# Fitting a minibinder to a helical surface of ribonuclease 3

A surface that mixes exposed hydrophobic side chains with charged ones poses a chemical problem: a binder must cover the greasy patches without stranding nearby charges away from water or a partner. The target here, bacterial ribonuclease 3, presented such a surface to a 74-residue minibinder. All structures and binding outcomes below were computed, and none was measured.

Target sequence: MIPKQIPLRNEEIFKLAMRHRSAAPTNPVADSYERLEFFGDSVLGLVVAQYLYEHHPTWDQGMLSKAKSSVVKEEPLADVALKLGLQEFIELSPSEEATGGRMRPSILADTVEAIIGGIYLESGLEVARWFVLEQLHPYIMRISGGDVSPDDFKSKLQEVAQAIWRKSPSYRVAKESGFAHERRFHVQVIFDEEVIGEGSGRSKKEAEQDAARDALAVIDRYRRDRERGREAKEDPYL

Starting binder: MTAYQAIARLGDIEIEYRWVMPQGEESPEDVKRRFRGLLEEFMDYVRNEIRDQFDDEDMEMIEERIDLYMEEMA

The two are predicted to dock like this:
């Protein structure tokens, strides 16, 4: 009955986590998922915040907060609910069902938080943490650039820039150098009208990958410098 | 320790494997060997030190999980 991916054996907790308040008209406080959801929200936030803190020691509070918000949002949680098949178990009133409640992202997301709360109550933080990270790892890796190939630095940079700033870097060939038979391309990565990385290679594509690698190494410093007003005009030509 | 807790420990190792960046001159095969080693070390503890904490159903669940992760790192 309980989906195999959910580390929960208590069927009454699972049923409570699946009961929308519309299906609990007599006592929605005791008989709906809302109290489990409330608790699960705190567990989810703690787990994701701890993971980001431990794996991104150079991210400041603002970057950590923004990344966490993008992972624990309604959309990722609703996607998790659908992947787990939770929509099949959600209890709704006939009227809530008729208005599309079973596929409503807010209800889907709420049930995932309620399940997290239930797992914590049954098995503690360690099991809840594993479940959260297993289900949300794709979203965490996307904002960290780690879910792409280790050698695809362009895709890593694109994902980080999109997740944090909703902007994309661009690339330009700054020059070609070397002997005629050993020509090399020098490429710059441009972000927000500033050069944030440079690289070279025997092809434009290789040089772009090298430039993206360089940009990934400094992107956090670039952001911190702008936020302090010390200025993006630490002249890239010095 | 419960079976879910044991599985959570295996899962933590597998999630770190997915995140890992090569260190120094590590090859992709070196990374796999390192994480397979961590999984095997924990399973040695489960099988030899705390085996009596699990019934046969719990052990089957744990062994199924380690088999899955070892296959992913093969």
């Amino acid at each position: 009955m309980i989906p195999k991916q959910i580390p929960l054996r208590n069927e009454e907790i699972f049923k409570l986590a699946m009961r929308h308040r519309s299906a609990a008209p007599t006592n929605p406080v005791a008989d709906s998922y809302e109290r489990l959801e409330f608790f699960g929200d705190s567990v989810l936030g703690l787990v994701v915040a701890q993971y980001l803190y431990e794996h991104h020691p150079t991210w400041d509070q603002g970057m950590l907060s923004k990344a966490k918000s993008s992972v624990v949002k309604e959309e990722p949680l609703a996607d998790v609910a659908l992947k787990l098949g939770l929509q099949e178990f959600i209890e709704l009133s006939p009227s809530e069902e008729a208005t599309g409640g079973r596929m409503r992202p807010s209800i889907l997301a709420d049930t995932v938080e309620a399940i997290i709360g239930g797992i914590y109550l049954e098995s503690g933080l360690e099991v809840a943490r594993w479940f959260v990270l297993e289900q949300l790892h794709p979203y965490i890796m996307r904002i960290s650039g780690g879910d792409v190939s280790p050698d695809d630095f362009k895709s890593k940079l694109q994902e980080v820039a999109q997740a944090i700033w909703r902007k994309s870097p661009s690339y330009r060939v700054a020059k070609e150098s070397g002997f005629a038979h050993e020509r090399r391309f020098h490429v710059q990565v441009i972000f927000d009208e500033e050069v944030i990385g440079e690289g070279s290679g025997r092809s434009k594509k290789e040089a772009e990958q090298d430039a993206a690698r360089d940009a990934l190494a400094v992107i956090d410093r670039y952001r911190r410098d702008r936020e302090r007003g010390r200025e993006a005009k630490e002249d890239p030509y010095l | 320790m419960t079976a879910y807790q044991a599985i959570a420990r295996l899962g933590d190792i597998e999630i770190e494997y997915r995140w890992v960046m090569p260190q120094g001159e590590e090859s992709p095969e070196d990374v796999k060997r390192r994480f397979r080693g961590l999984l095997e070390e924990f399973m040695d503890y489960v099988r030899n030190e705390i085996r009596d904490q699990f019934d046969d159903e719990d052990m089957e669940m744990i062994e199924e999980r380690i088999d899955l992760y070892m296959e992913e790192m093969a």

The binder's first helix lay against target Val127, Trp130 and Leu133, with further contacts from its third helix. Each variant was compared with the baseline, the best design up to that point.

## 1. Asp12Val, Asp58Tyr and Arg65Leu

Binder Asp12, in helix 1, formed a salt bridge with target Arg129. In helix 3, Asp58 paired with target Arg9 and Arg65 rested on target Trp130. The variant was predicted to bind far worse and had no reliable pose. Losing charged contacts may have hurt, but no single replacement could be blamed.

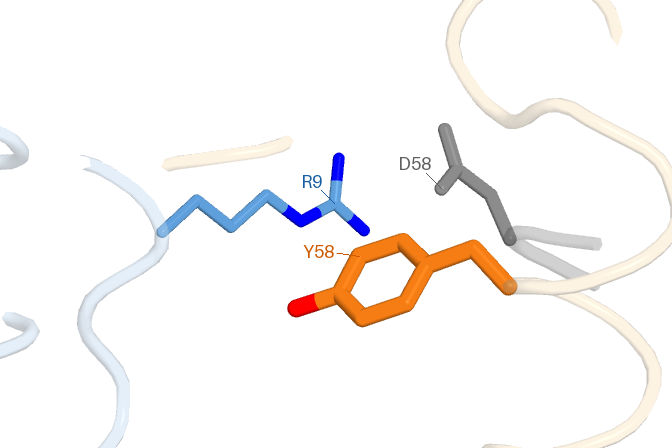
Asp58Tyr near target Arg9, with the old side chain gray, the new one orange and target residues blue. In every panel, a dashed line is a polar contact in that particular model; the text follows the consensus of the predictions, so the two can differ.

## 2. Arg9Lys, Arg18Ala and Tyr69Asp

Binder Arg9 paired with target Glu126, Arg18 engaged target Glu134 and His137, and Tyr69 grazed target Trp130 and Glu134. These replacements were expected to reduce affinity greatly. No dependable pose emerged, perhaps because target Glu134 lost a positive partner and gained a negative neighbor.

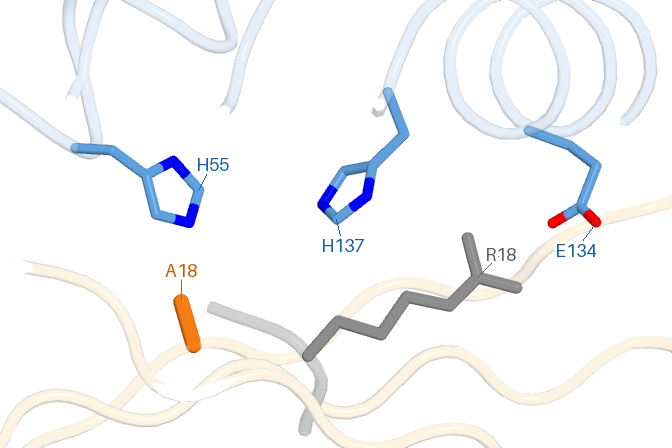
Arg18Ala near target His55, Glu134 and His137.

## 3. Trp19His

Binder Trp19, in helix 1, lay against target His55, His56 and Met141. The variant was predicted to bind better and became the baseline. In a shifted pose, histidine contacted target His55 and Tyr51, hydrogen bonding to the latter. A smaller, more polar ring apparently suited this spot.

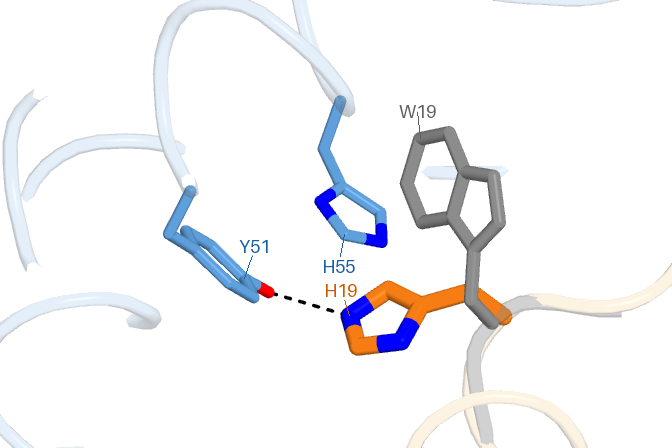
Trp19His beside target Tyr51 and His55.

## 4. Ala8Ile

Binder Ala8 nestled against target Glu126, Val127 and Trp130. Isoleucine was expected to reduce affinity sharply, and the binder could not be placed with confidence. A branched side chain probably overfilled a space suited to a methyl group.

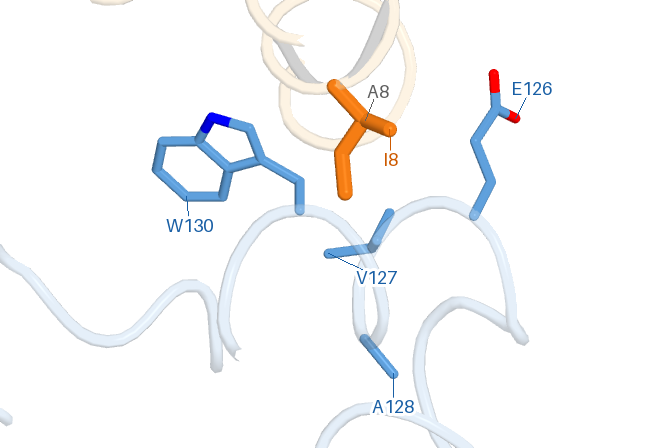
Ala8Ile among target Glu126, Val127 and Trp130.

## 5. Asp58Ser

Binder Asp58 formed a salt bridge with target Arg9. With serine, the design was predicted to bind worse. The pose moved and serine found no lasting partner, suggesting that a short, neutral side chain could not stand in for the carboxylate.

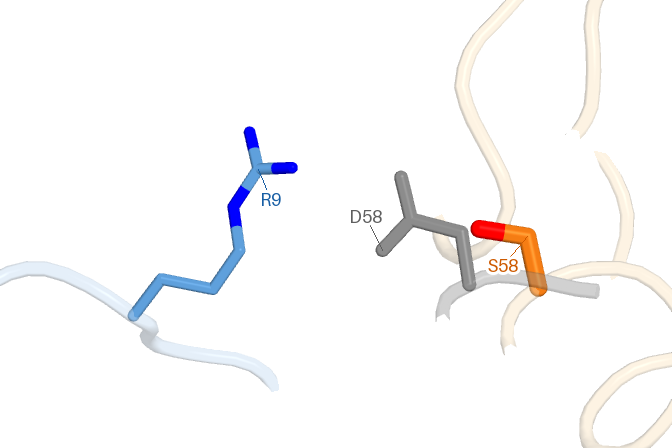
Asp58Ser beside target Arg9.

## 6. Ala8Asn, Arg9Tyr and Met21Tyr

Binder Ala8 and Arg9 both met target Glu126, while Met21 touched target Val218 and Arg221. The variant was predicted to bind much worse and lacked a credible pose. Crowding at position 8 and a lost salt bridge were plausible, inseparable causes.

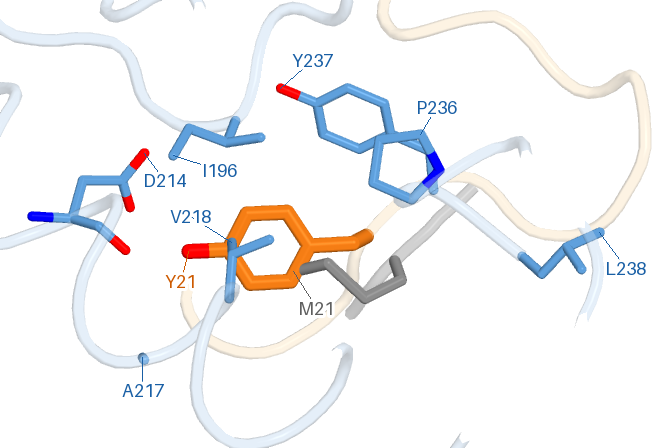
Met21Tyr near target Asp214, Ala217, Val218 and Tyr237.

## 7. Gln5Lys, Arg9Ala and Met21Phe

Binder Gln5 brushed target Ser123, Glu126 and Val127, while Arg9 and Met21 made the contacts just described. The combination was expected to reduce affinity. In an altered pose, Lys5 kept the light contacts, Phe21 grazed target Asp220, and Ala9 had no steady partner. Losing the salt bridge to target Glu126 may have contributed.

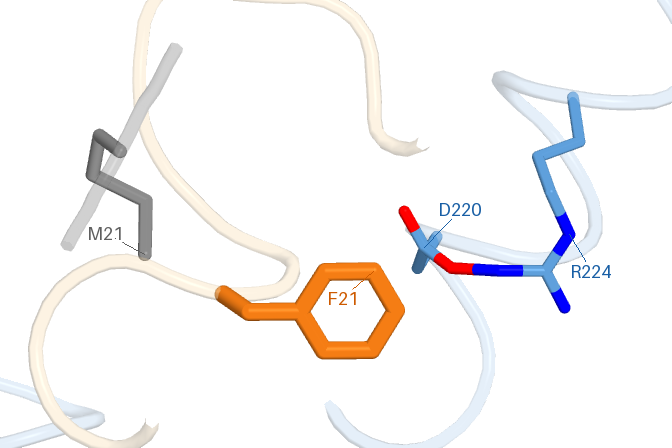
Met21Phe near target Asp220 and Arg224.

## 8. Gln5Ser, Ile7Thr and Arg18Ser

Binder Gln5 made only glancing contacts, Ile7 leaned on target Trp130, and Arg18 bonded to target Glu134 and His137. This design was predicted to bind far worse, with no trustworthy pose. The small polar replacements probably gave up both hydrophobic packing and charge pairing.

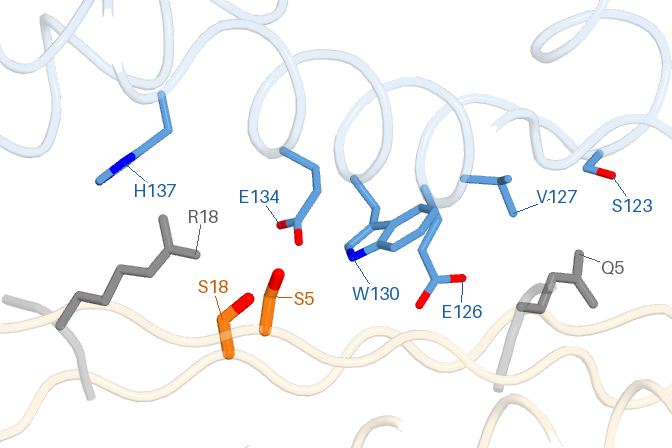
Arg18Ser and Gln5Ser with target Ser123, Glu126, Val127, Glu134 and His137.

## 9. Ile7Val, Ala8Arg and Pro22Lys

Binder Ile7 and Ala8 both touched target Trp130, whereas Pro22 had no regular partner. The replacements were expected to reduce affinity severely, and the pose was unresolved. Arginine's bulk at position 8 was a likely cause, though not an isolated one.

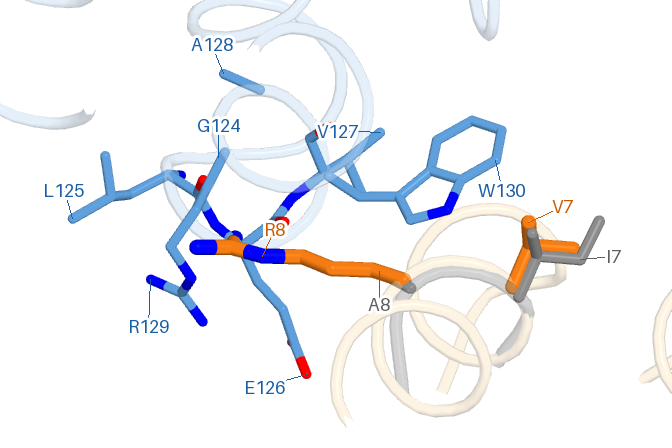
Ala8Arg and Ile7Val near target Glu126, Val127, Arg129 and Trp130.

## 10. His19Phe

Binder His19 contacted target His55 and hydrogen bonded to target Tyr51. The phenylalanine variant was predicted to bind much worse and gave no reliable pose. Together with the tryptophan comparison, this suggested that ring polarity or compactness mattered more than aromaticity alone.

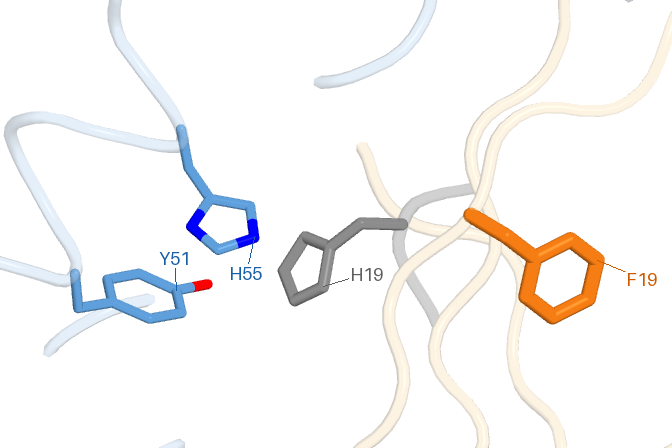
His19Phe beside target Tyr51 and His55.

## 11. Tyr4Trp

Binder Tyr4 lay against target Val127 and the target loop residues Pro7, Leu8 and Arg9. Predicted binding was about the same, so the baseline kept tyrosine. Tryptophan contacted target Pro7, Val127 and Trp130, apparently trading some loop packing for helix packing of similar worth.

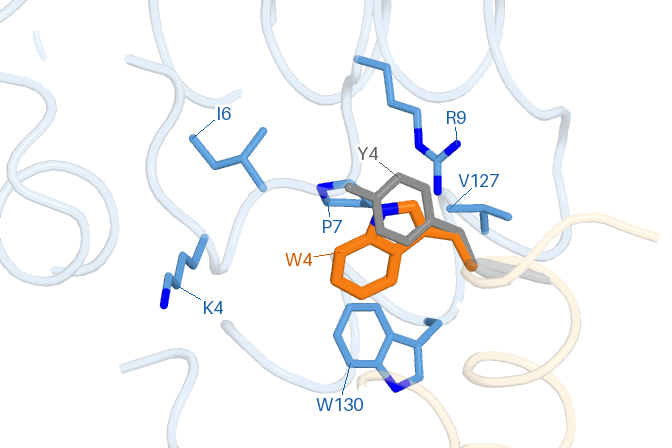
Tyr4Trp among target Pro7, Arg9, Val127 and Trp130.

## 12. Asp12Ala, Met21Ile and Gly24Val

Binder Asp12 paired with target Arg129 but also sat near the like charge of target Glu126. Met21 touched target Val218 and Arg221, and Gly24, in a loop, had no steady partner. These replacements were expected to enhance affinity and were carried forward.

None of the new side chains made lasting target contact. The pose shifted, and binder His19 lost its hydrogen bond to target Tyr51, so that bond seemed dispensable. Relief of charge repulsion may have helped, but the contacts did not settle the cause.

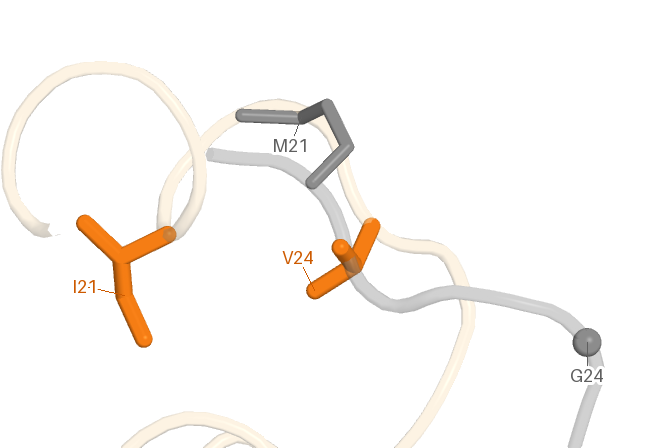
Met21Ile and Gly24Val, with no target residue close enough to draw.

## 13. Arg65Val

Binder Arg65 rested on target Trp130. Valine was expected to reduce affinity greatly, and no convincing pose remained. Short, nonpolar and branched near the backbone, it may have failed to reach the ring or weakened helix 3.

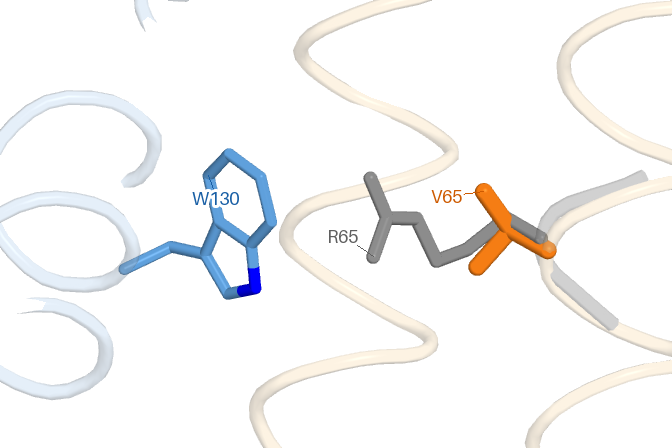
Arg65Val beside target Trp130.

## 14. Pro22Asn

Binder Pro22, late in helix 1, made no persistent target contact. The variant was predicted to bind better and became the baseline. The pose shifted, with asparagine merely brushing target Lys156. That contact explained little; removing proline's backbone constraint may have let the helix settle differently.

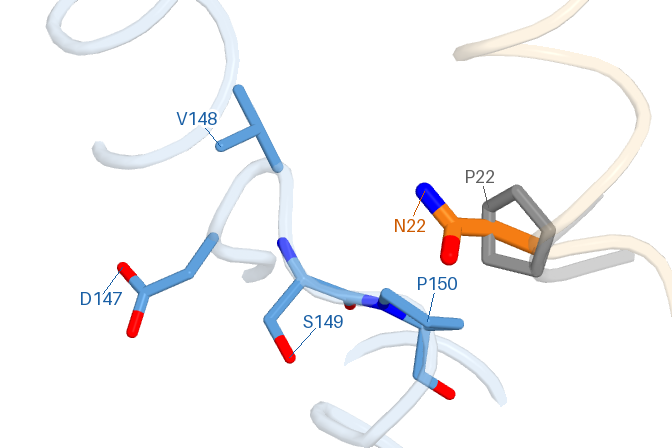
Pro22Asn near target Asp147, Val148, Ser149 and Pro150.

## 15. Glu14Ala, Arg65Gln and Asp67Asn

Binder Glu14 sat near the like charge of target Glu134, Arg65 lay on target Trp130, and Asp67 had no stable partner. The combination was expected to enhance affinity, and all three replacements were kept.

Gln65 grazed target Trp130 and Glu134, while Ala14 and Asn67 made no steady contact. In the new pose, binder Ile15 reached target Tyr51 and binder Glu64 paired with target Lys4. Reduced repulsion was a plausible benefit, although no replacement was tested alone.

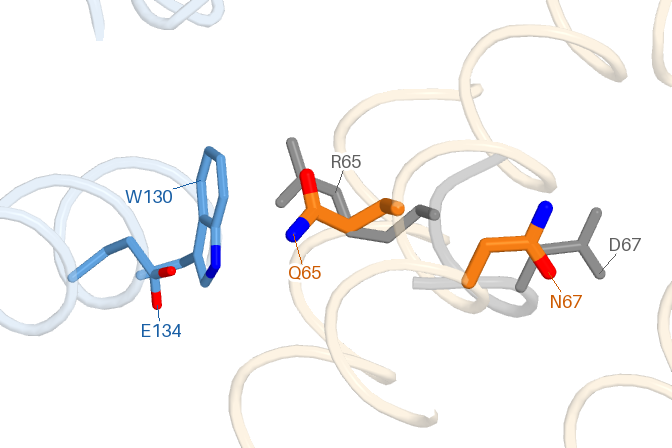
Arg65Gln and Asp67Asn with target Trp130 and Glu134.

## 16. Gln5Ser, Glu16Thr and Met61Gln

Binder Gln5 skimmed target Ser123, Glu126 and Val127, Glu16 hydrogen bonded to target His55, and Met61 grazed target Arg9. The variant was predicted to bind far worse. As the pose moved, Gln61 gained a hydrogen bond to target Arg9, but Thr16 lost target His55 and binder Ala8 left target Val127. The losses presumably outweighed the gain.

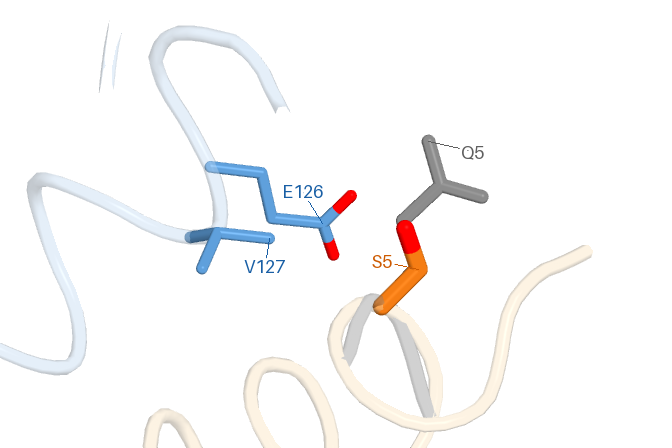
Gln5Ser near target Glu126 and Val127.

## 17. Ala3Val, Ile7Leu and Tyr69Phe

Binder Ala3 brushed target Arg9, Ile7 leaned on target Trp130, and Tyr69 hydrogen bonded to target Trp130 and Glu134. The replacements were expected to reduce affinity sharply. Val3 and Leu7 preserved their contacts, but Phe69 disengaged, and binder Arg9 lost its salt bridge to target Glu126. The missing tyrosine hydroxyl was a likely, unproven contributor.

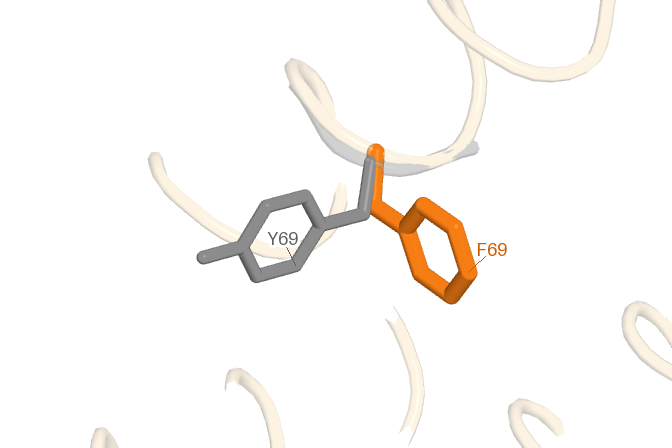
Tyr69Phe, with no target residue near enough to show.

## What the predictions favor

Variant 15 was the best design overall and was predicted to bind far better than the start. It carried Asp12Ala, Glu14Ala, Trp19His, Met21Ile, Pro22Asn, Gly24Val, Arg65Gln and Asp67Asn.

Final binder: MTAYQAIARLGAIAIEYRHVINQVEESPEDVKRRFRGLLEEFMDYVRNEIRDQFDDEDMEMIEEQINLYMEEMA

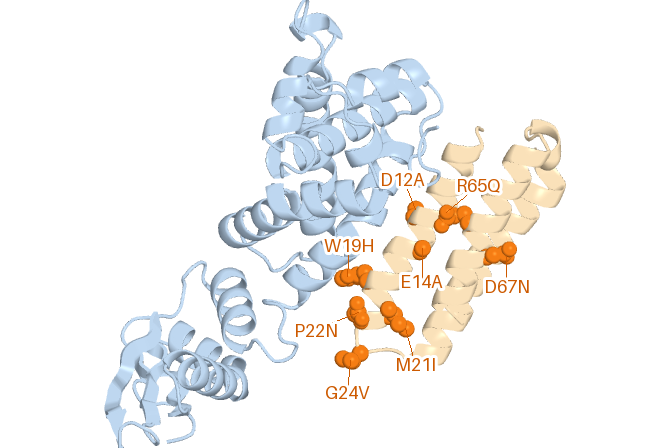
The final complex, with the target pale blue, the binder pale orange and side chains that differ from the start as orange spheres.

The predictions favored a hydrophobic face on binder helix 1: an aromatic residue at position 4 against the target loop, Ile7 and a small Ala8 against target Trp130, and Ile15 against target Tyr51 and Leu133. At position 19, beside target His55, histidine was preferred.

Polar contacts surrounded this face. Binder Arg9, Arg18, Asp58 and Glu64 paired with target Glu126, Glu134, Arg9 and Lys4, respectively. Binder Glu16 hydrogen bonded to target His55, and binder Tyr69 to target Trp130 and Glu134.

Single replacements argued against bulk at binder position 8, phenylalanine at 19, losing the charge at 58 and valine at 65. Combined replacements, with less certainty, favored keeping the polar network, using a long polar side chain at 65, and avoiding acidic residues at 12 and 14, close to the target's own glutamates.